Designing a minibinder for a putative tick thymidine kinase

The target, a putative thymidine kinase from Ixodidae: MYREPKRWSLAFQTYVQLTMLQLHLAPVQSTVRLMERSLQSARYVFVENLLQSGLMDPLEHSILDQWFQWIVQNERVALDLVVYLRTEPEVAMERIRHRKRPEEDQISLAWLRQVHMLHDSWLLGRSQFPLPPRVLVIDANRDCIDVQHELTRRVPDVLKAGCVPATPWLGF

The starting binder, 63 residues long: HRRLIVLENTELDSAALLKNFLRLLRKRLGDANVDTSDFGDDQDFAFNFAGDDDPRRFFERLQ

The predicted pose of the binder on its target:
Amino acid sequence: MYREPKRWSLAFQTYVQLTMLQLHLAPVQSTVRLMERSLQSARYVFVENLLQSGLMDPLEHSILDQWFQWIVQNERVALDLVVYLRTEPEVAMERIRHRKRPEEDQISLAWLRQVHMLHDSWLLGRSQFPLPPRVLVIDANRDCIDVQHELTRRVPDVLKAGCVPATPWLGF
Amino acid sequence: HRRLIVLENTELDSAALLKNFLRLLRKRLGDANVDTSDFGDDQDFAFNFAGDDDPRRFFERLQ
């Protein structure tokens, strides 16, 4: 199914790449940084979806990917733990409908299925993209209270991630 | 030395879950030991962009 590339997809994804990099690199005194989404998810899920859907020109994708590869090779942006809040596309669509945000009016179930598949492919080890050293999968199909209770129960597991000093990323 | 923990979701909005998780981590580790990034409406829009809207209004706010 052929689609025309979006006129502004490169501009938006270049903005995302830059601003996510700035968030990854921000100097702070804390021992833990908690982020929503990442430089890696922008590339492996959202940019990848634009390419696969024909919504980003392959040349533009190649340029953006070359910047991504340079960044991950030259900057300290590695993820230590991903908490994957996994929601089925149909459930996500229903939640979007109930939120009634205007910026979400154009989101389709087909788009949600693609984004979901790309998250699964990356975070469940079904793709060639590098996995973070630890992924914690949380069933987010339940209502918000149940998901919050599950996160509360998993906090000790989250805090143990990276407690062992300096495990090399070379496969140990 | 800083650990980077990321919430990745297949739903487009997890702001309430992020707030609660941040609170729980800070309770266990101390407020000064956990930071978070500001994930503003502009960045959320850019991540989830699926439309063909002219972005000039969006980028004017970067000035």
């Amino acid at each position: 199914m052929y689609r025309e590339p979006k006129r502004w997809s490169l501009a938006f994804q270049t903005y995302v790449q830059l601003t996510m990099l700035q968030l990854h690199l921000a100097p702070v005194q804390s021992t833990v940084r908690l982020m929503e989404r990442s430089l890696q998810s922008a590339r492996y899920v959202f940019v990848e979806n634009l390419l696969q859907s024909g919504l980003m020109d392959p040349l533009e994708h190649s340029i953006l990917d070359q910047w991504f590869q340079w960044i991950v090779q030259n900057e300290r942006v590695a993820l230590d733990l991903v908490v994957y809040l996994r929601t089925e596309p149909e459930v996500a669509m229903e939640r979007i409908r109930h939120r009634k945000r205007p910026e979400e009016d154009q989101i389709s179930l087909a788009w949600l299925r693609q984004v979901h598949m790309l998250h699964d492919s990356w975070l469940l080890g079904r793709s060639q993209f590098p996995l973070p050293p630890r992924v914690l999968v949380i069933d987010a199909n339940r209502d918000c209270i149940d998901v919050q209770h599950e996160l509360t129960r998993r906090v000790p597991d989250v805090l143990k991630a990276g407690c062992v000093p300096a495990t090399p990323w070379l496969g140990f | 030395h800083r650990r980077l923990i990321v919430l990745e979701n297949t739903e487009l909005d997890s702001a309430a879950l992020l707030k609660n998780f941040l609170r729980l981590l800070r309770k266990r580790l101390g407020d000064a030991n956990v930071d978070t990034s500001d994930f503003g409406d502009d960045q959320d829009f850019a991540f989830n962009f699926a439309g063909d809207d002219d972005p000039r209004r969006f980028f004017e706010r970067l000035q």

The binder's strand runs between two target strands, pairing with target Arg33 and Met35 on one side and Leu81, Val83 and Leu85 on the other. Its first helix lies against target Leu34 and the helix around Leu151, while its later helices reach target Phe12 and Tyr15. All structures and effects on binding here come from computation, not experiment. Swaps always name binder positions, and the partners they contact are target residues.

1. Q: What do L4V, E11Y and D54I do? Binder Leu4 touches target His24, Arg33, Met35 and Leu79, Glu11 pairs with Arg95 and Arg99, and Asp54 grazes Trp8.

A: Predicted binding is essentially unchanged, so the starting design remains the current lead. Binder Val4 keeps its backbone bonds, Tyr11 trades salt bridges for Ala92 and Leu112, and Ile54 meets Trp8 and Phe12. Gains may offset losses.

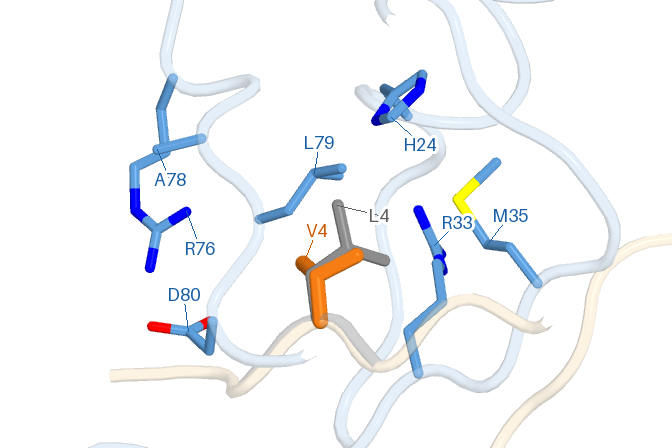
L4V near target His24 and Leu79, with the old side chain gray, the new one orange and target residues blue. The close-ups each come from a single predicted structure, whose polar contacts are dashed; the description keeps to bonds found in a majority of the models.

2. Q: What about R3F, N48W and G51Q? Binder Arg3 bonds to the backbone of target Leu159, while Asn48 and Gly51 make only glancing contact.

A: The score is about level. Binder Phe3 reaches Leu81, Trp48 meets Arg37 and Phe46, and Gln51 meets Trp111, but contacts lost elsewhere may cancel these.

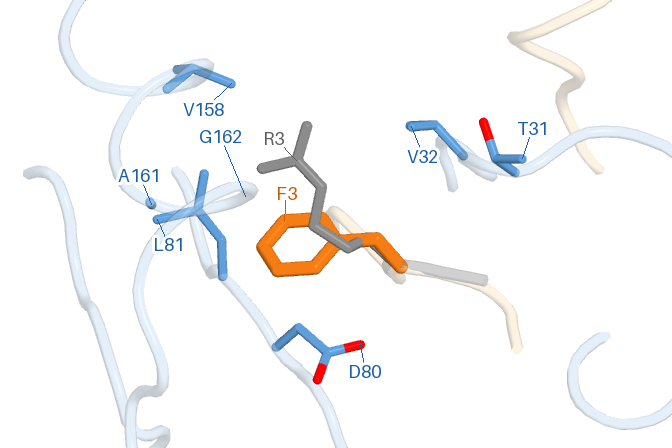
R3F beside target Asp80, Leu81 and Ala161.

3. Q: How do R3P, N9S and F21L fare? Binder Arg3 pairs with the backbones of target Thr31 and Arg33, Asn9 bonds to Glu36, and Phe21 nestles among Leu34, Leu151 and Val155.

A: The modelled interaction holds steady. The Thr31 and Glu36 bonds disappear and binder Leu21 retains only Leu34, though new contacts from neighboring leucines may compensate.

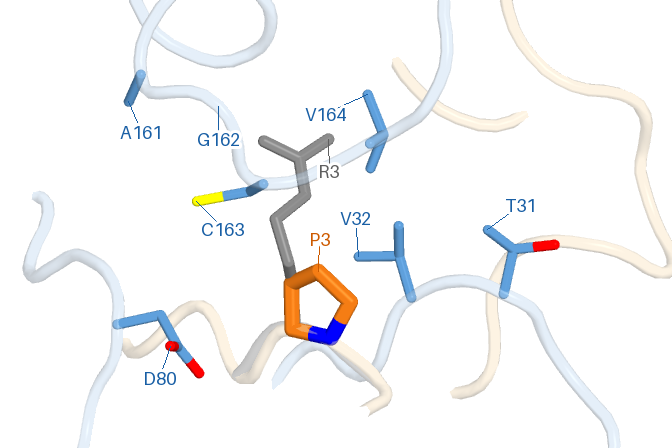
R3P near target Thr31 and Cys163.

4. Q: What follows from L7N, E11M and L17V? Binder Leu7 rests on target Val83 and Leu85, Glu11 pairs with Arg95 and Arg99, and Leu17 touches Val147 and Leu151.

A: Predicted binding is reduced, and the binder cannot be placed reliably. A polar amide at position 7 may suit its hydrophobic neighbors poorly, although that swap is not isolated.

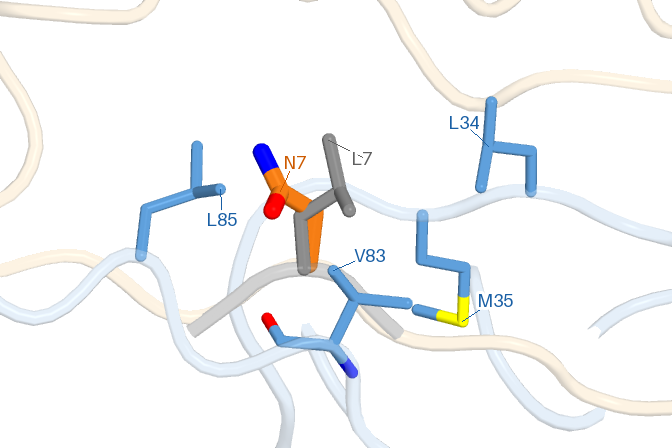
L7N beside target Val83 and Leu85.

5. Q: What happens with R2I, V6A, L12P and D44Q? Binder Arg2 sits near the like-charged target Arg33, Val6 touches Arg37 and Ser38, Leu12 touches Ile96, Ile107 and Trp111, and Asp44 grazes Arg37.

A: Predicted binding is improved, and this becomes the current lead. Binder Ile2 lies along Ser30 to Arg33, Ala6 meets Leu79, Pro12 keeps Ile96, and Gln44 bonds to Gln13. Binder Glu8 also gains a salt bridge to Arg37. Less repulsion and a stiffer loop may both contribute.

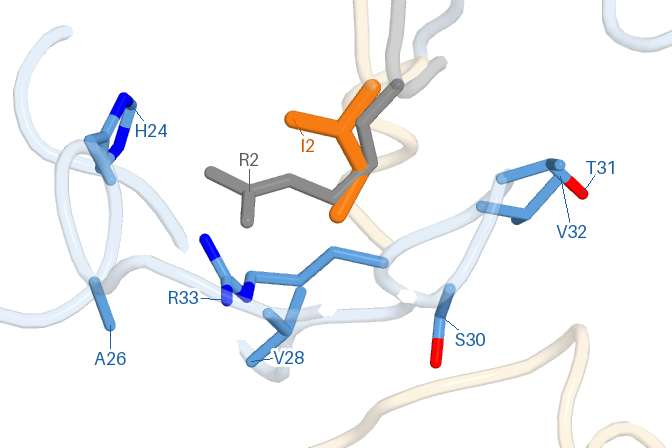
R2I near target Ser30, Val32 and Arg33.

6. Q: What do L4Y, L7D and Q43F bring? Binder Leu4 sits among target His24, Met35 and Leu79, Leu7 touches Leu85, and Gln43 brushes Tyr15.

A: The design is far inferior by the score, with no dependable structure. Burying a charge at position 7 or crowding position 4 could disrupt strand pairing.

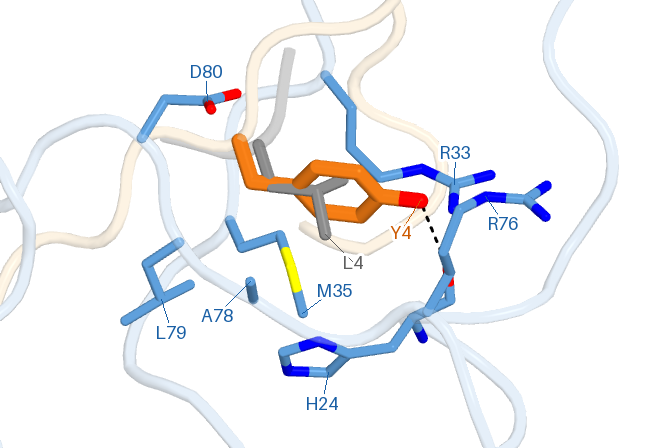
L4Y among target His24, Met35 and Leu79.

7. Q: And E8W, L18H, L22Y and Q44E? Binder Glu8 bonds to target Arg37, Ser38 and Ser41, both leucines cover Leu34, and Gln44 bonds to Gln13.

A: The modelled interaction gets much weaker, leaving the new contacts uncertain. Tryptophan probably cannot replace the carboxylate's polar network, and the helix swaps may also disturb hydrophobic packing.

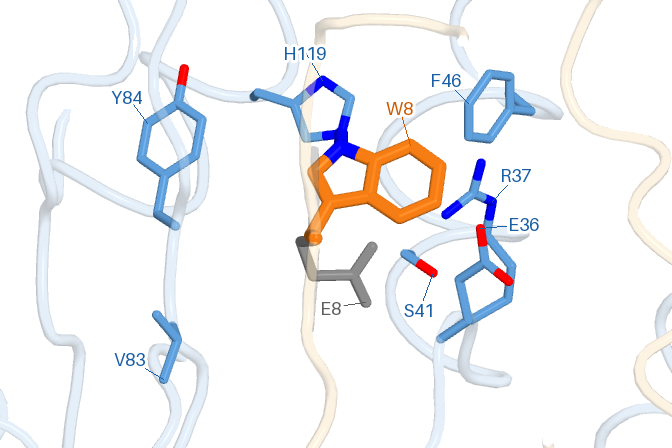
E8W near target Arg37 and Ser41.

8. Q: How do R3N, D42E and F49I compare? Binder Arg3 contacts target Thr31, Asp80 and Ala161, Asp42 pairs with Arg37, and Phe49 touches Ile107 and Trp111.

A: This variant is predicted to bind more weakly. Binder Asn3 keeps only backbone pairing with Arg33, Glu42 has no stable partner, and Ile49 moves to Phe12. Keeping a charge apparently does not guarantee keeping its salt bridge.

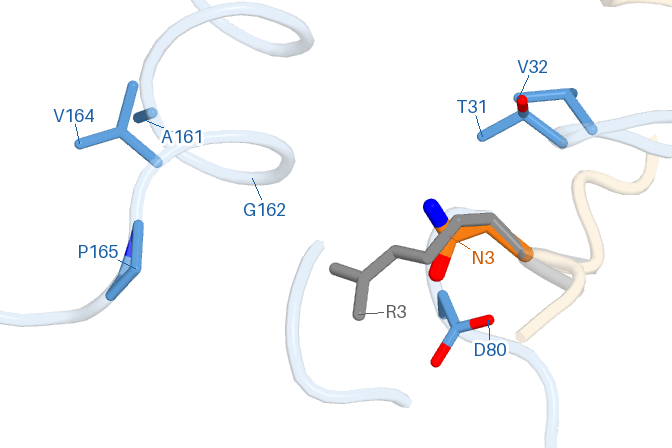
R3N near target Thr31, Asp80 and Ala161.

9. Q: What comes of L17V, L25V and N48D? Binder Leu17 touches target Val147, Gln148 and Leu151, Leu25 touches Leu34, and Asn48 touches Trp111.

A: Predicted binding is about unchanged. Binder Val17 sits on Leu85 and Val147, Val25 adds Leu159, and the Asp48 backbone bonds to Lys6. The helix seems able to repack around smaller hydrophobic residues.

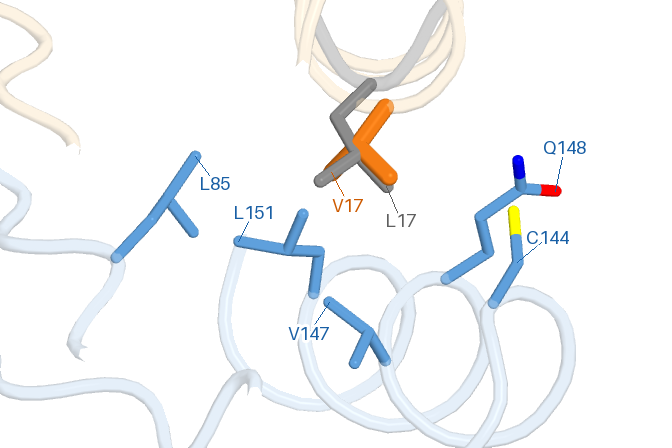
L17V beside target Leu85 and Val147.

10. Q: What if L17V comes with L25I, L29K and F59M? Besides the leucines just described, binder Leu29 covers target Val32 and Leu159, and Phe59 touches Ala11 and Phe12.

A: The set is predicted to impair binding. Binder Val17 keeps Val147, Ile25 moves to Val155 and Leu159, Met59 meets Tyr15, and Lys29 finds no lasting contact. Since L17V was tolerated in trial 9, lost hydrophobic packing at 29 or 59 is a likelier cause.

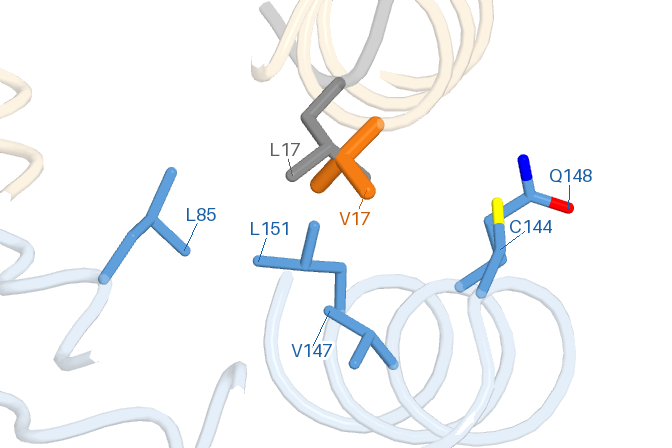
L17V near target Val147 and Leu151.

11. Q: What is the effect of A6Y, V34I and N48E? Binder Ala6 touches target Leu79, Val34 grazes Val32, and Asn48 touches Trp111.

A: Predicted binding is reduced. Yet binder Tyr6 bonds to His24, Ile34 settles on Val32, and Glu48 pairs with Lys6. These gains do not explain the result, though binder Ile2 loses contacts, perhaps because the bulky tyrosine strains the strand.

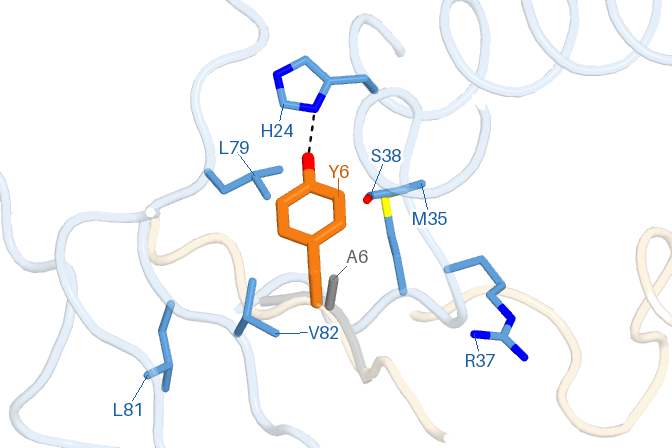
A6Y among target His24, Met35 and Leu79.

12. Q: How about I5L, E11M, N33W and D41E? Binder Ile5 fits among target Val32, Leu34 and Leu81, Glu11 pairs with Arg99, Asn33 makes backbone bonds to Thr31 and Val32, and Asp41 brushes Glu36.

A: Predicted binding is greatly reduced, and no trustworthy pose emerges. Altered strand packing or a lost salt bridge could contribute, but the swaps cannot be separated.

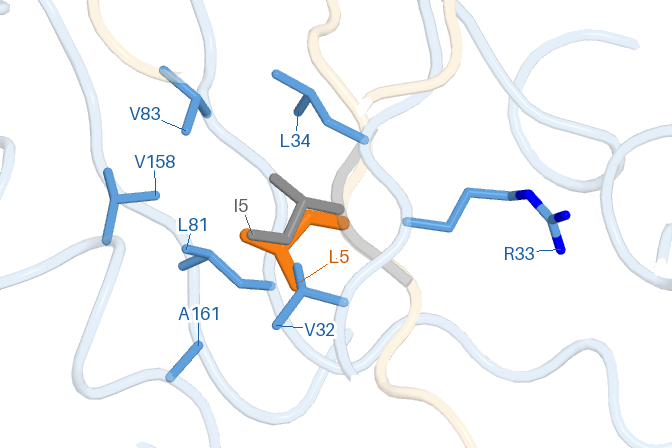
I5L among target Val32, Leu34 and Leu81.

13. Q: What do E8D, N9D, N20D and Q44K change? Binder Glu8 bonds to target Arg37, Ser38 and Ser41, Asn9 touches Leu85, Asn20 grazes Gln148, and Gln44 bonds to Gln13.

A: The modelled interaction gets weaker, and the binder shifts. Its Asp20 gains a bond to Gln148, but Asp9 loses a backbone bond and Lys44 loses Gln13. Binder Asp8 still reaches Ser41, yet seems too short for Arg37 and Ser38.

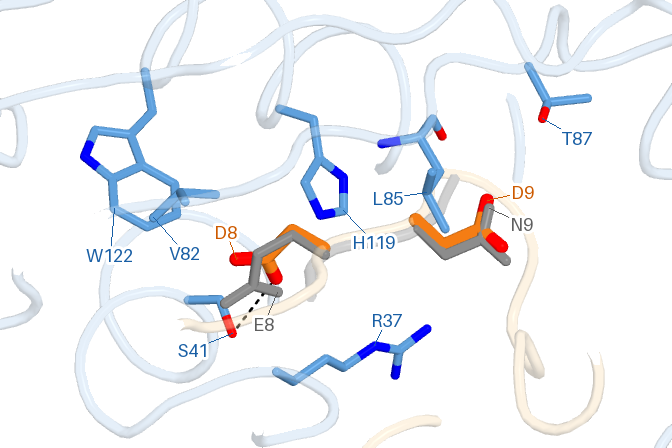
E8D and N9D near target Arg37, Ser41 and Leu85.

14. Q: Where do E11N, L17M and D35E lead? Binder Glu11 pairs with target Arg99, Leu17 touches Val147 and Leu151, and Asp35 pairs with Arg33.

A: The result is inferior by the score. Binder Glu35 adds bonds to Gln29 and Ser30, but Asn11 nearly disengages and Met17 leaves Leu151 for Leu85. The losses presumably outweigh the new bonds.

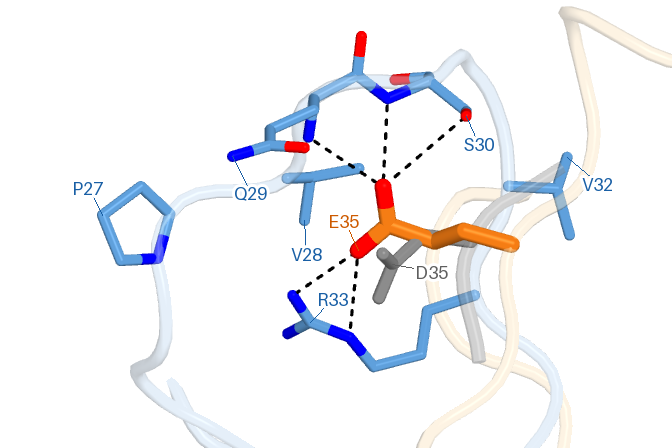
D35E beside target Gln29, Ser30 and Arg33.

15. Q: What about N9Q, P12D, N20G and S37W? Binder Asn9 touches target Leu85, Pro12 touches Ile96, Asn20 grazes Gln148, and Ser37 touches Leu23.

A: Weaker binding is predicted, in a shifted pose. Binder Gln9 bonds to Glu36, Trp37 adds Ala26 and Arg33, and Asp12 pairs with Arg99 and Arg101 but approaches Glu104. That repulsion, or flexibility from losing proline and putting glycine in a helix, may be the cost.

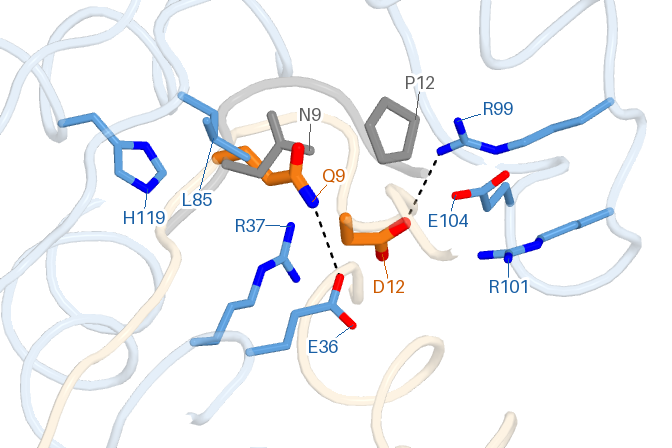
P12D and N9Q with target Glu36, Arg99, Arg101 and Glu104.

16. Q: How do L7Y, L18M and Q63R fare? Binder Leu7 touches target Leu85, Leu18 touches Leu34 and Glu36, and Gln63 has no regular partner.

A: Predicted binding stays about the same. Binder Tyr7 keeps its backbone pairing and meets Met35 and Glu36, Met18 covers Leu85, and Arg63 stays free. Position 7 seems to accept a ring more readily than a small polar group.

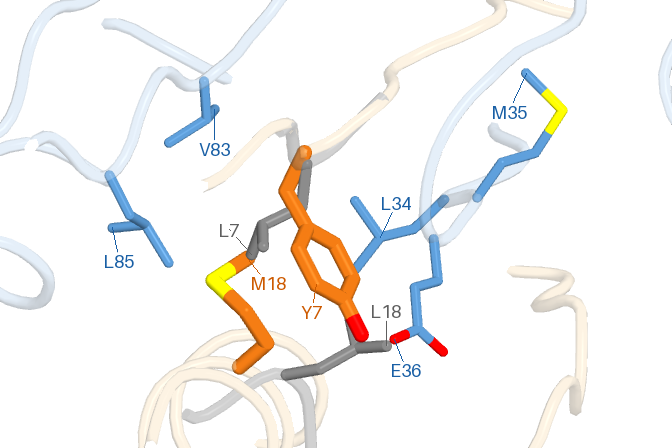
L7Y and L18M near target Met35, Glu36 and Leu85.

17. Q: What happens with R3N, L29V and D42N? Binder Arg3 contacts target Thr31 and Ala161, Leu29 covers Val32 and Leu159, and Asp42 pairs with Arg37.

A: Together they are predicted to impair binding. Binder Asn3 loses both partners, Val29 scarcely reaches Leu159, and Asn42 gives up the salt bridge. Any of these could matter, though other replacements at 3 were tolerated.

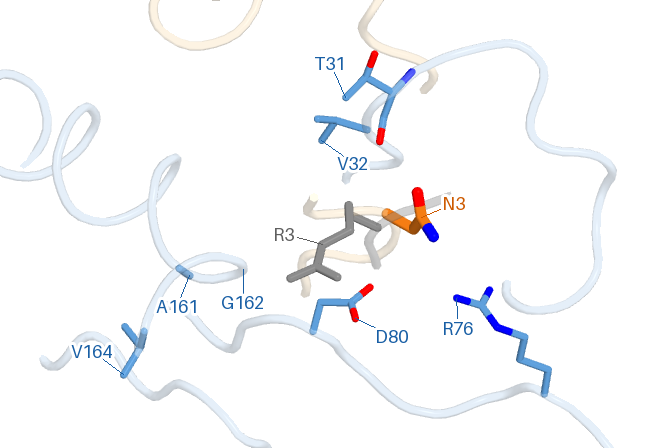
R3N near target Thr31, Val32 and Asp80.

18. Q: What do S37A, F47L and D52P do? Binder Ser37 touches target Leu23, Phe47 lies against Met1, Trp8, Ser9 and Phe12, and Asp52 has no stable partner.

A: This design is predicted to bind more tightly and becomes the current lead. Binder Ala37 only grazes Leu23, Leu47 keeps Phe12, and Pro52 settles on Tyr2 and Phe12. Proline stacks well on aromatic rings and may steady the loop, but its share is not isolated.

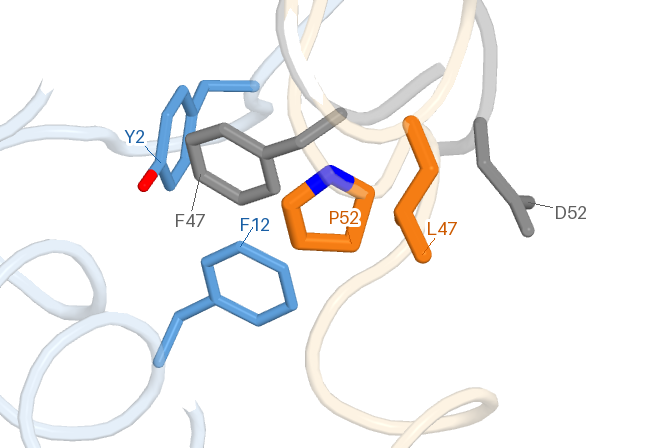
F47L and D52P by target Tyr2 and Phe12, with the old binder laid onto the new pose.

19. Q: What follows from I5V, A50Q, F59L and L62I? Binder Ile5 touches target Val32, Leu34 and Leu81, Ala50 pairs with the Tyr2 backbone, Phe59 spans Trp8, Phe12 and Tyr15, and Leu62 touches Tyr15.

A: The modelled interaction gets weaker. Binder Val5 loses Val32, Gln50 trades Tyr2 for Glu103, and Leu59 disengages, while Ile62 keeps Tyr15. The smaller side chains probably leave hydrophobic surface uncovered.

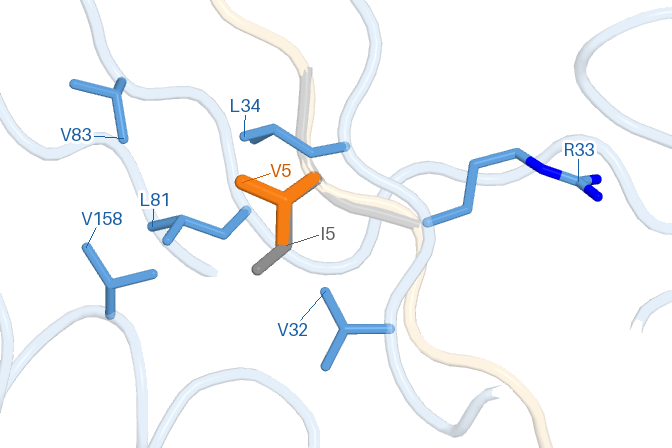
I5V among target Val32, Leu34 and Leu81.

The best design comes from trial 18 and is far superior to the start by the score. It carries R2I, V6A, L12P, S37A, D44Q, F47L and D52P.

Its sequence: HIRLIALENTEPDSAALLKNFLRLLRKRLGDANVDTADFGDDQQFALNFAGPDDPRRFFERLQ

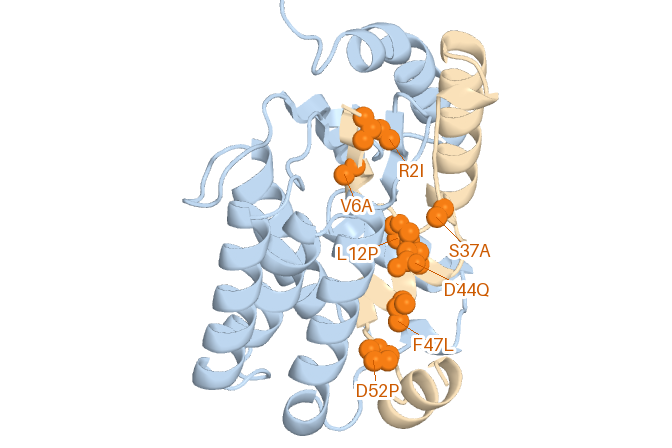
The final complex, with the target pale blue, the binder pale orange and side chains changed from the start as orange spheres.

The predictions favor a binder strand, positions 3 to 9, that pairs with the target along both edges. They prefer isoleucine at 5, a small residue at 6, leucine or tyrosine at 7, and glutamate at 8 to reach target Arg37, Ser38 and Ser41. Hydrophobic side chains on the first helix, including Leu29, cover target Val32, Leu34 and Leu159, while binder Phe59 fits target Trp8, Phe12 and Tyr15. The favored combinations also put isoleucine at 2, beside target Arg33, and prolines at 12 and 52.

The predictions disfavor sets with small polar residues at 7, tyrosine at 4 or 6, or replacements for binder Ile5, Glu8, Leu29, Asp42 or Phe59. Because swaps always came in groups, each preference is an inference, and extra contacts alone do not ensure tighter predicted binding.